A minibinder for the transcription elongation factor GreA

GreA, here from Lactobacillaceae, is a bacterial transcription elongation factor that helps backtracked RNA polymerase resume its work. The site in question is built mainly from loops and strands, and sets an acidic stretch beside a nonpolar surface. The structures here are computed, not measured, and every effect on binding is a prediction drawn from them.

Target sequence: MAEEKTFPMTLEGKEKLEKELEELKTTKRAEIIERIKIARSFGDLSENSEYEAAKNEQSILEGRIKEVTNMLNHAEIIDNGAIAEDEVAIGKTVTFQEEDDEPETYQIVGAAESDPFNGKISNESPIAKGLVGHKVGETVTVETPGGDMQVKIISVE

Starting binder sequence: MLEEIEELFEKLDKIIAEGKGKPNETVFREMLKDFVKLEKLARKYAERARREGKEEDPETKRVMKEFRAIRRMFDYLAGIPELGEEYEAELEAQ

Backbone model:
Amino acid sequence: MAEEKTFPMTLEGKEKLEKELEELKTTKRAEIIERIKIARSFGDLSENSEYEAAKNEQSILEGRIKEVTNMLNHAEIIDNGAIAEDEVAIGKTVTFQEEDDEPETYQIVGAAESDPFNGKISNESPIAKGLVGHKVGETVTVETPGGDMQVKIISVE
Amino acid sequence: MLEEIEELFEKLDKIIAEGKGKPNETVFREMLKDFVKLEKLARKYAERARREGKEEDPETKRVMKEFRAIRRMFDYLAGIPELGEEYEAELEAQ
Repeated sequence: MAEEKTFPMTLEGKEKLEKELEELKTTKRAEIIERIKIARSFGDLSENSEYEAAKNEQSILEGRIKEVTNMLNHAEIIDNGAIAEDEVAIGKTVTFQEEDDEPETYQIVGAAESDPFNGKISNESPIAKGLVGHKVGETVTVETPGGDMQVKIISVE
Repeated sequence: MLEEIEELFEKLDKIIAEGKGKPNETVFREMLKDFVKLEKLARKYAERARREGKEEDPETKRVMKEFRAIRRMFDYLAGIPELGEEYEAELEAQ
């Protein structure tokens, strides 16, 4: 069987990635190229901290472009219409609780849309990976690099 | 051991609270070094509490609850593609 990785996402998630890729390729790339050009004009490149910072940003930018392109080329569109209302799936907002800790609420999104500080966690994060496919009321043992955790699904929207 | 755990809690809580967006790889790598140290100390702390019959002490519960909250945040951050590779690499280096 092929070892190629697919990237599950909703149609809305794909559209957001397409917009991001366009901005990276057009706006952001041009901005970084201009920063490098200006930094070069200021003299000795071996001691130019702005040149070094701009080159680092360029590397990060090109890496992101490659990453998003790969995700879009291998996208797997998920239709949540056949998924039960109380079932955890990409696109759903889930409230869950580890042990007797405070419950936490996150929307499960594709890896490229992950933004934990704004309430979005990747379906590839250890916790989300363990919860997908399960339903409200279930307690799931989630495997993580640091050990297992017991997580209860409180609500799914 | 507890003093060192509390210092790491304070340090990581401050960085997490001040991080209003995705940390860059450099910031995340530094956070990971502290987290790995914290994880080792928390494991030793939990084991000692178990041996001494203190698992139900309020202080033990508070320490473990705060450790789990920090661990969950790192697990969430590890779902970000750029950061997940760093997370796995650092944990395997133990």

The binder is a helical protein of 94 residues. From its third helix, R68 and R72 face the target's acidic residues between E98 and E104, while Y76 lies among the target's F96, Y106, P116, I121 and I127. From its fourth helix, Y87 and L91 meet target P145. Each replacement is made in the binder, on the best design so far.

If K20R is applied to the starting binder, predicted binding stays flat. The lysine sits in a loop and only grazes target F117, and the arginine likewise only grazes target N118. The charge is conserved and neither side chain is much engaged, so the starting design stays in place.

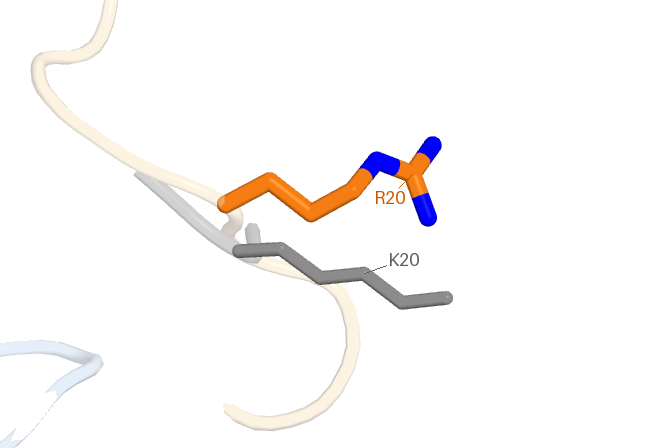
K20R, with the old binder laid onto the new pose, the old side chain gray and the new one orange; target residues, blue in close-ups, are too distant to be drawn here. Each close-up shows one of several predicted models, with close polar atoms joined by dashes; only those that persist from model to model count as bonds in the text.

Once E82R is in the sequence, predicted affinity is much higher. The glutamate, on the fourth helix, lies near the like charge of target E67, whereas the arginine has no steady partner. The gain therefore probably comes from relieving repulsion. Elsewhere, binder K20 settles against target F117 and binder N24 gains hydrogen bonds to target S114, while the binder's R72, L77 and P81 lose some packing. E82R is carried forward.

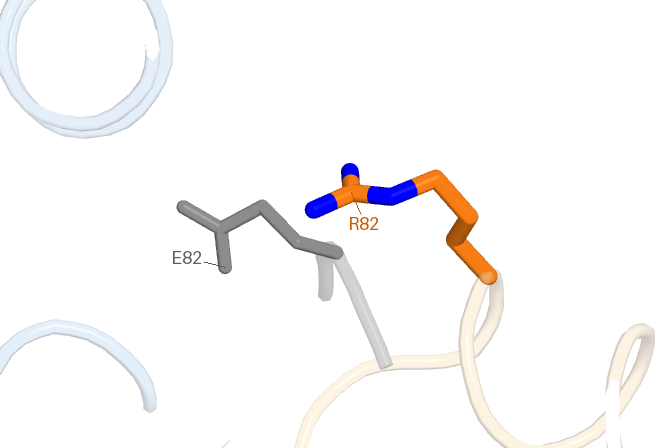
E82R, with the old binder laid onto the new pose and no target residue near enough to be drawn.

When Y76L is introduced into the best design so far, modelled binding is essentially unchanged. Leucine gives up the tyrosine's contact with target F96 and its hydrogen bond to target E104, but still meets the target's Y106, P116, I121 and I127. A smaller nonpolar side chain appears sufficient for this patch. The binder keeps Y76.

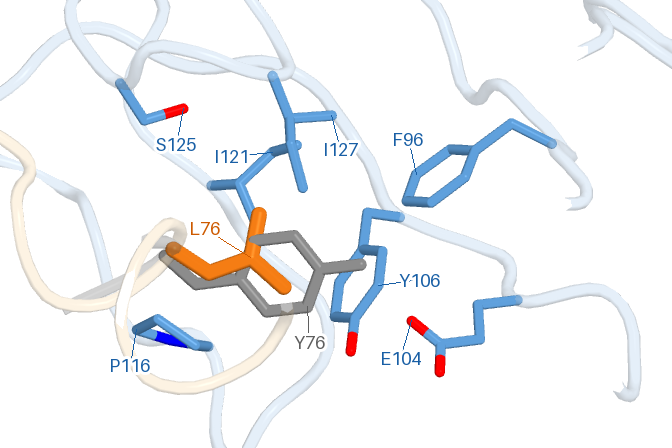
Y76L among target F96, E104, Y106, P116, I121 and I127.

If K20R is applied again, now alongside E82R, binding is predicted to stay level. In this design the lysine already rests on target F117. Arginine preserves that contact and adds a hydrogen bond to the same residue's backbone, a bond that may do little more than replace one to water. It is not adopted.

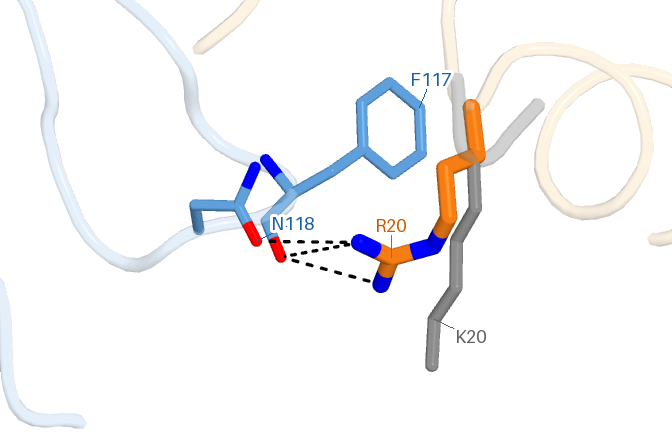
K20R beside target F117 and N118.

Once L91Y is in the fourth helix, computed affinity is about the same. Leucine touches target P145, and the larger tyrosine extends to G146 as well. The binder's R43 and Y87 lose their hydrogen bonds to the target's G146 backbone, while binder E39 gains one. These changes may offset each other, and L91 stays.

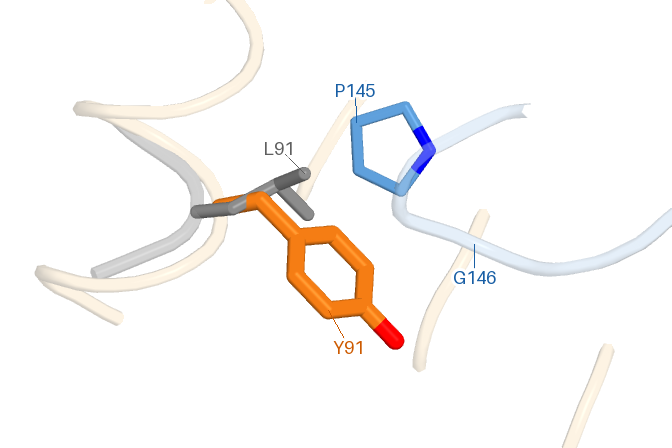
L91Y beside target P145 and G146.

When Y87F is introduced, predicted binding is greatly weakened. The ring still lies against target P145, but without its hydroxyl it cannot hydrogen bond to the backbone of target G146. Binder R43 also loses its bond to that backbone, and binder E88 leaves target P145. A looser hold on this loop may outweigh new contacts along the third helix, although the previous design sheds the same bonds without penalty. The replacement is dropped.

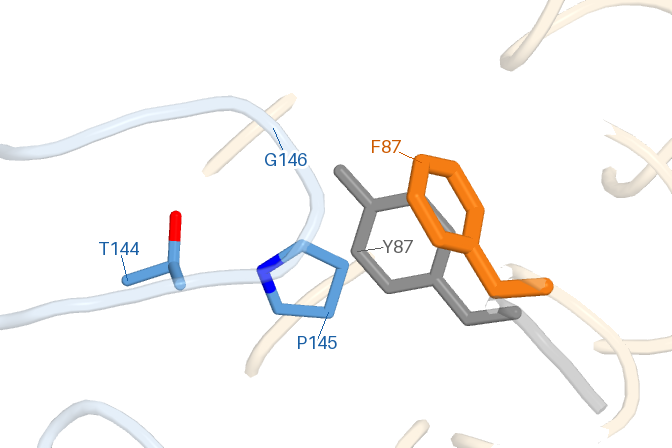
Y87F beside target T144, P145 and G146.

If Y87V is applied instead, binding is expected to go down. The short valine makes no lasting contact, so both the ring's packing and the hydrogen bond disappear. Binder R43 again loses target G146, and binder L91 loses target P145. Both replacements suggest that tyrosine helps seat its neighbours on this loop, but the contacts do not explain why valine costs less than phenylalanine. Y87 is retained.

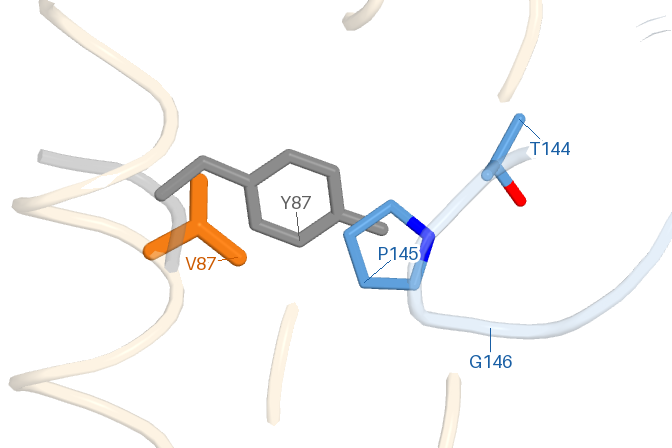
Y87V beside target T144, P145 and G146.

Once N24P is in the second helix, predicted affinity is essentially unchanged. Asparagine forms hydrogen bonds with the side chain and backbone of target S114. Proline cannot reproduce them and leans on target P116 instead, while binder V27 reaches target F117. The trade of polar for nonpolar contact seems even, and N24 remains.

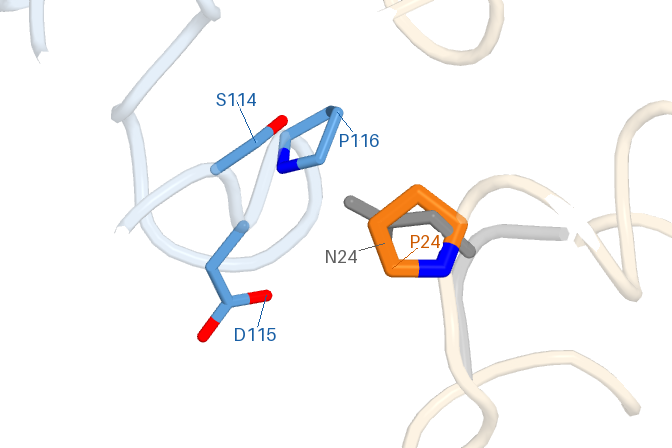
N24P beside target S114, D115 and P116.

When D75L is introduced into the third helix, modelled binding is improved. The aspartate lies against the target's P126, I127 and M149, with a hydrogen bond to the I127 backbone. Leucine loses that bond and contacts the target's P126, I127 and T144. These surroundings are largely nonpolar, so leucine probably spares the cost of stripping water from a carboxylate. Binder V27 also gains contact with target F117, and binder L77 with target P116. D75L is carried forward with E82R.

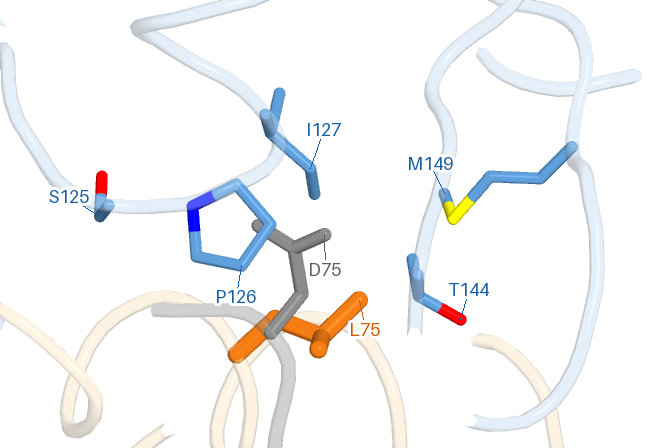
D75L among target S125, P126, I127, T144 and M149.

If R68Y is applied to this new best design so far, predicted binding goes down. Arginine runs along the target's E98 and E99 and forms salt bridges with its D100 and D101. Tyrosine retains only the contact with target E98, and binder K65 also parts from target D101. A neutral ring appears to be a poor substitute for positive charge against so acidic a loop. R68 stays.

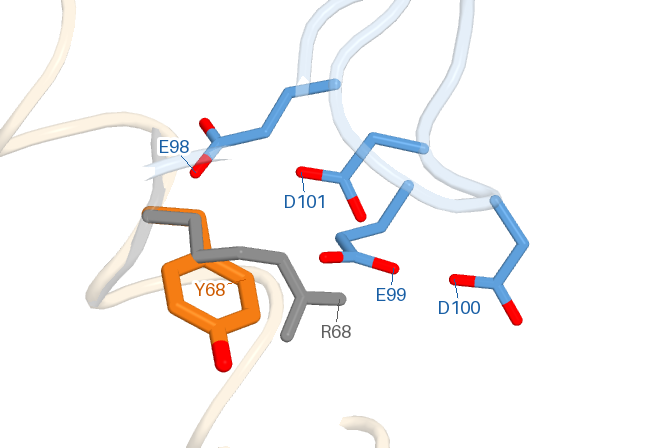
R68Y facing target E98, E99, D100 and D101.

Once A78M is in the loop after the third helix, computed affinity holds steady. Alanine only brushes the target's E124, S125 and P126, whereas methionine is long enough to rest on the proline. Meanwhile binder Y87 loses its hydrogen bond to target G146, which may cancel any benefit. The alanine is kept.

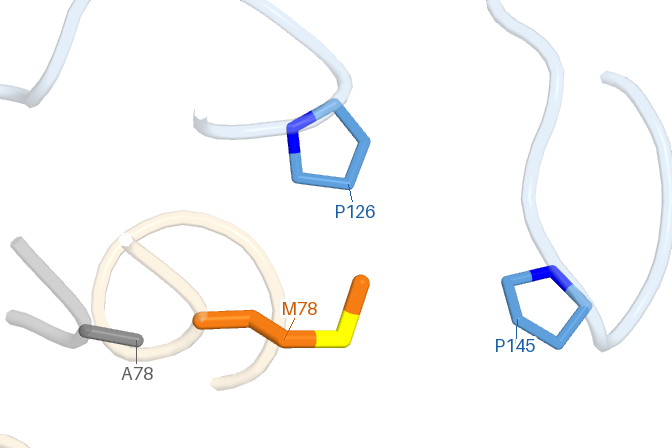
A78M near target P126 and P145.

When R71L is introduced into the third helix, binding is predicted to weaken. Arginine forms a salt bridge with target E98 and lies against target M149. Leucine has no charge for the former and hardly reaches the latter. Binder R72 also loses packing against target D101, and binder Y87 its bond to target G146. Both length and charge seem useful here, and R71 is retained.

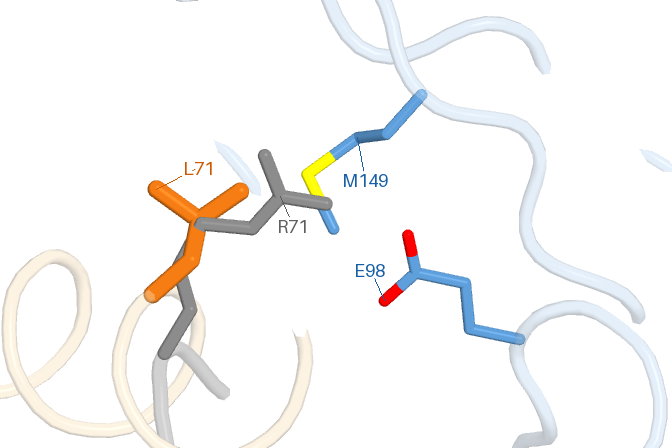
R71L near target E98 and M149.

If R72Y is applied at the next position, predicted binding falls sharply. Arginine makes salt bridges with the target's E98, D101 and E104 and touches its I127. Tyrosine offers a hydrogen bond to target E98 and contact with target I127 and M149, but no salt bridge. Among other losses, binder Y76 no longer bonds to target E104. The likely cause is a cluster of carboxylates left without its central countercharge. R72 stays.

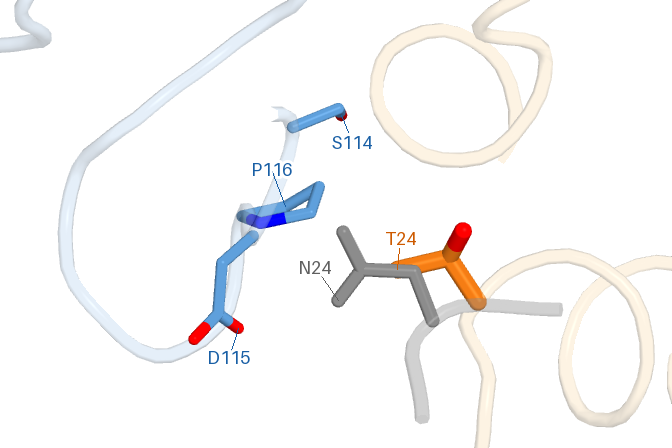
R72Y among target E98, D101, E104, I127 and M149.

Once N24T is in the sequence, expected affinity is about the same. Threonine is polar but shorter than asparagine. It loses the hydrogen bonds to target S114 and only skims the target loop from S114 to P116. As with proline, the result suggests that these bonds contribute little. The replacement is not kept.

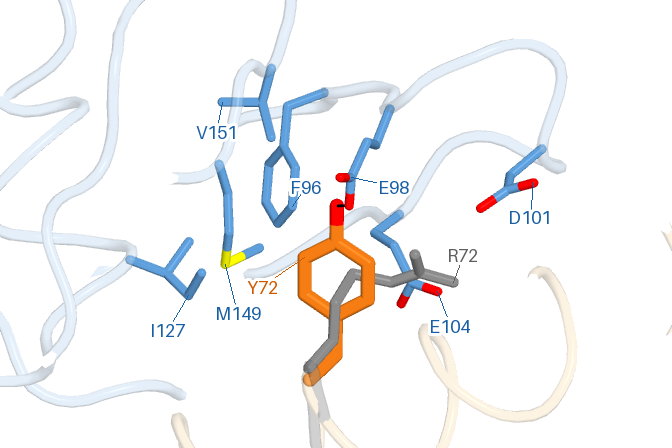
N24T beside target S114, D115 and P116.

When I80N is introduced, modelled binding is left essentially unchanged. In the best design so far, this loop isoleucine makes only glancing contact with the target's A111 and E124, and asparagine just brushes the latter. With so little contact at stake, polarity seems to matter little, and I80 remains.

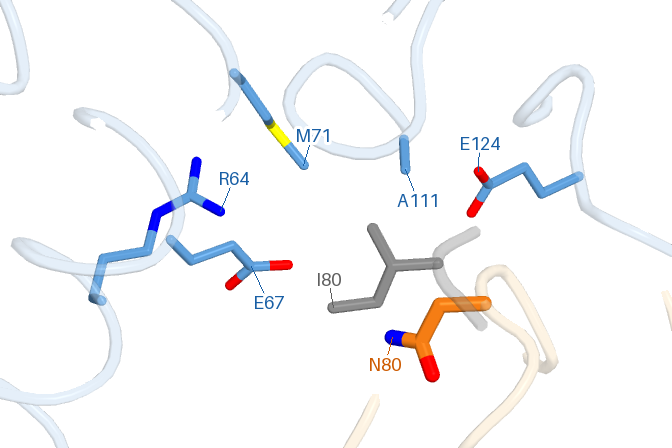
I80N with target R64, E67, M71, A111 and E124.

The best design overall carries E82R and D75L. It is predicted to bind far better than the starting binder, and its interface is modelled with confidence.

Final binder sequence: MLEEIEELFEKLDKIIAEGKGKPNETVFREMLKDFVKLEKLARKYAERARREGKEEDPETKRVMKEFRAIRRMFLYLAGIPRLGEEYEAELEAQ

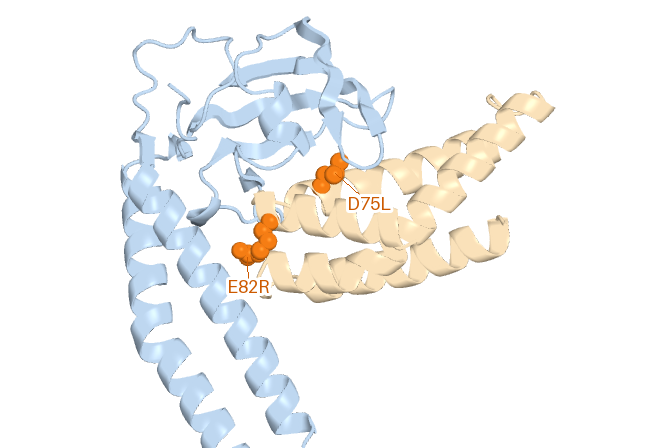
The whole final complex, with the target pale blue, the binder pale orange and the side chains changed by D75L and E82R as orange spheres.

Against this site, the predictions favor a binder whose third helix matches the target's charged and nonpolar regions in turn. Arginines at binder positions 68, 71 and 72 pair with the target's E98, D100, D101 and E104, and each neutral replacement tried there lowers predicted binding, most severely at 72. Binder positions 75 and 76 suit hydrophobic side chains on the surface around target I127: leucine at 75, and either tyrosine or leucine at 76. At binder position 87, tyrosine is favored over phenylalanine and valine, offering a ring to target P145 and a hydroxyl to the G146 backbone.

The predictions disfavor an acidic side chain at binder position 82, near target E67, and at 75, against nonpolar surface. Binder positions 20, 24, 78, 80 and 91 tolerate the replacements tried, but an added contact there is not by itself enough to raise predicted affinity.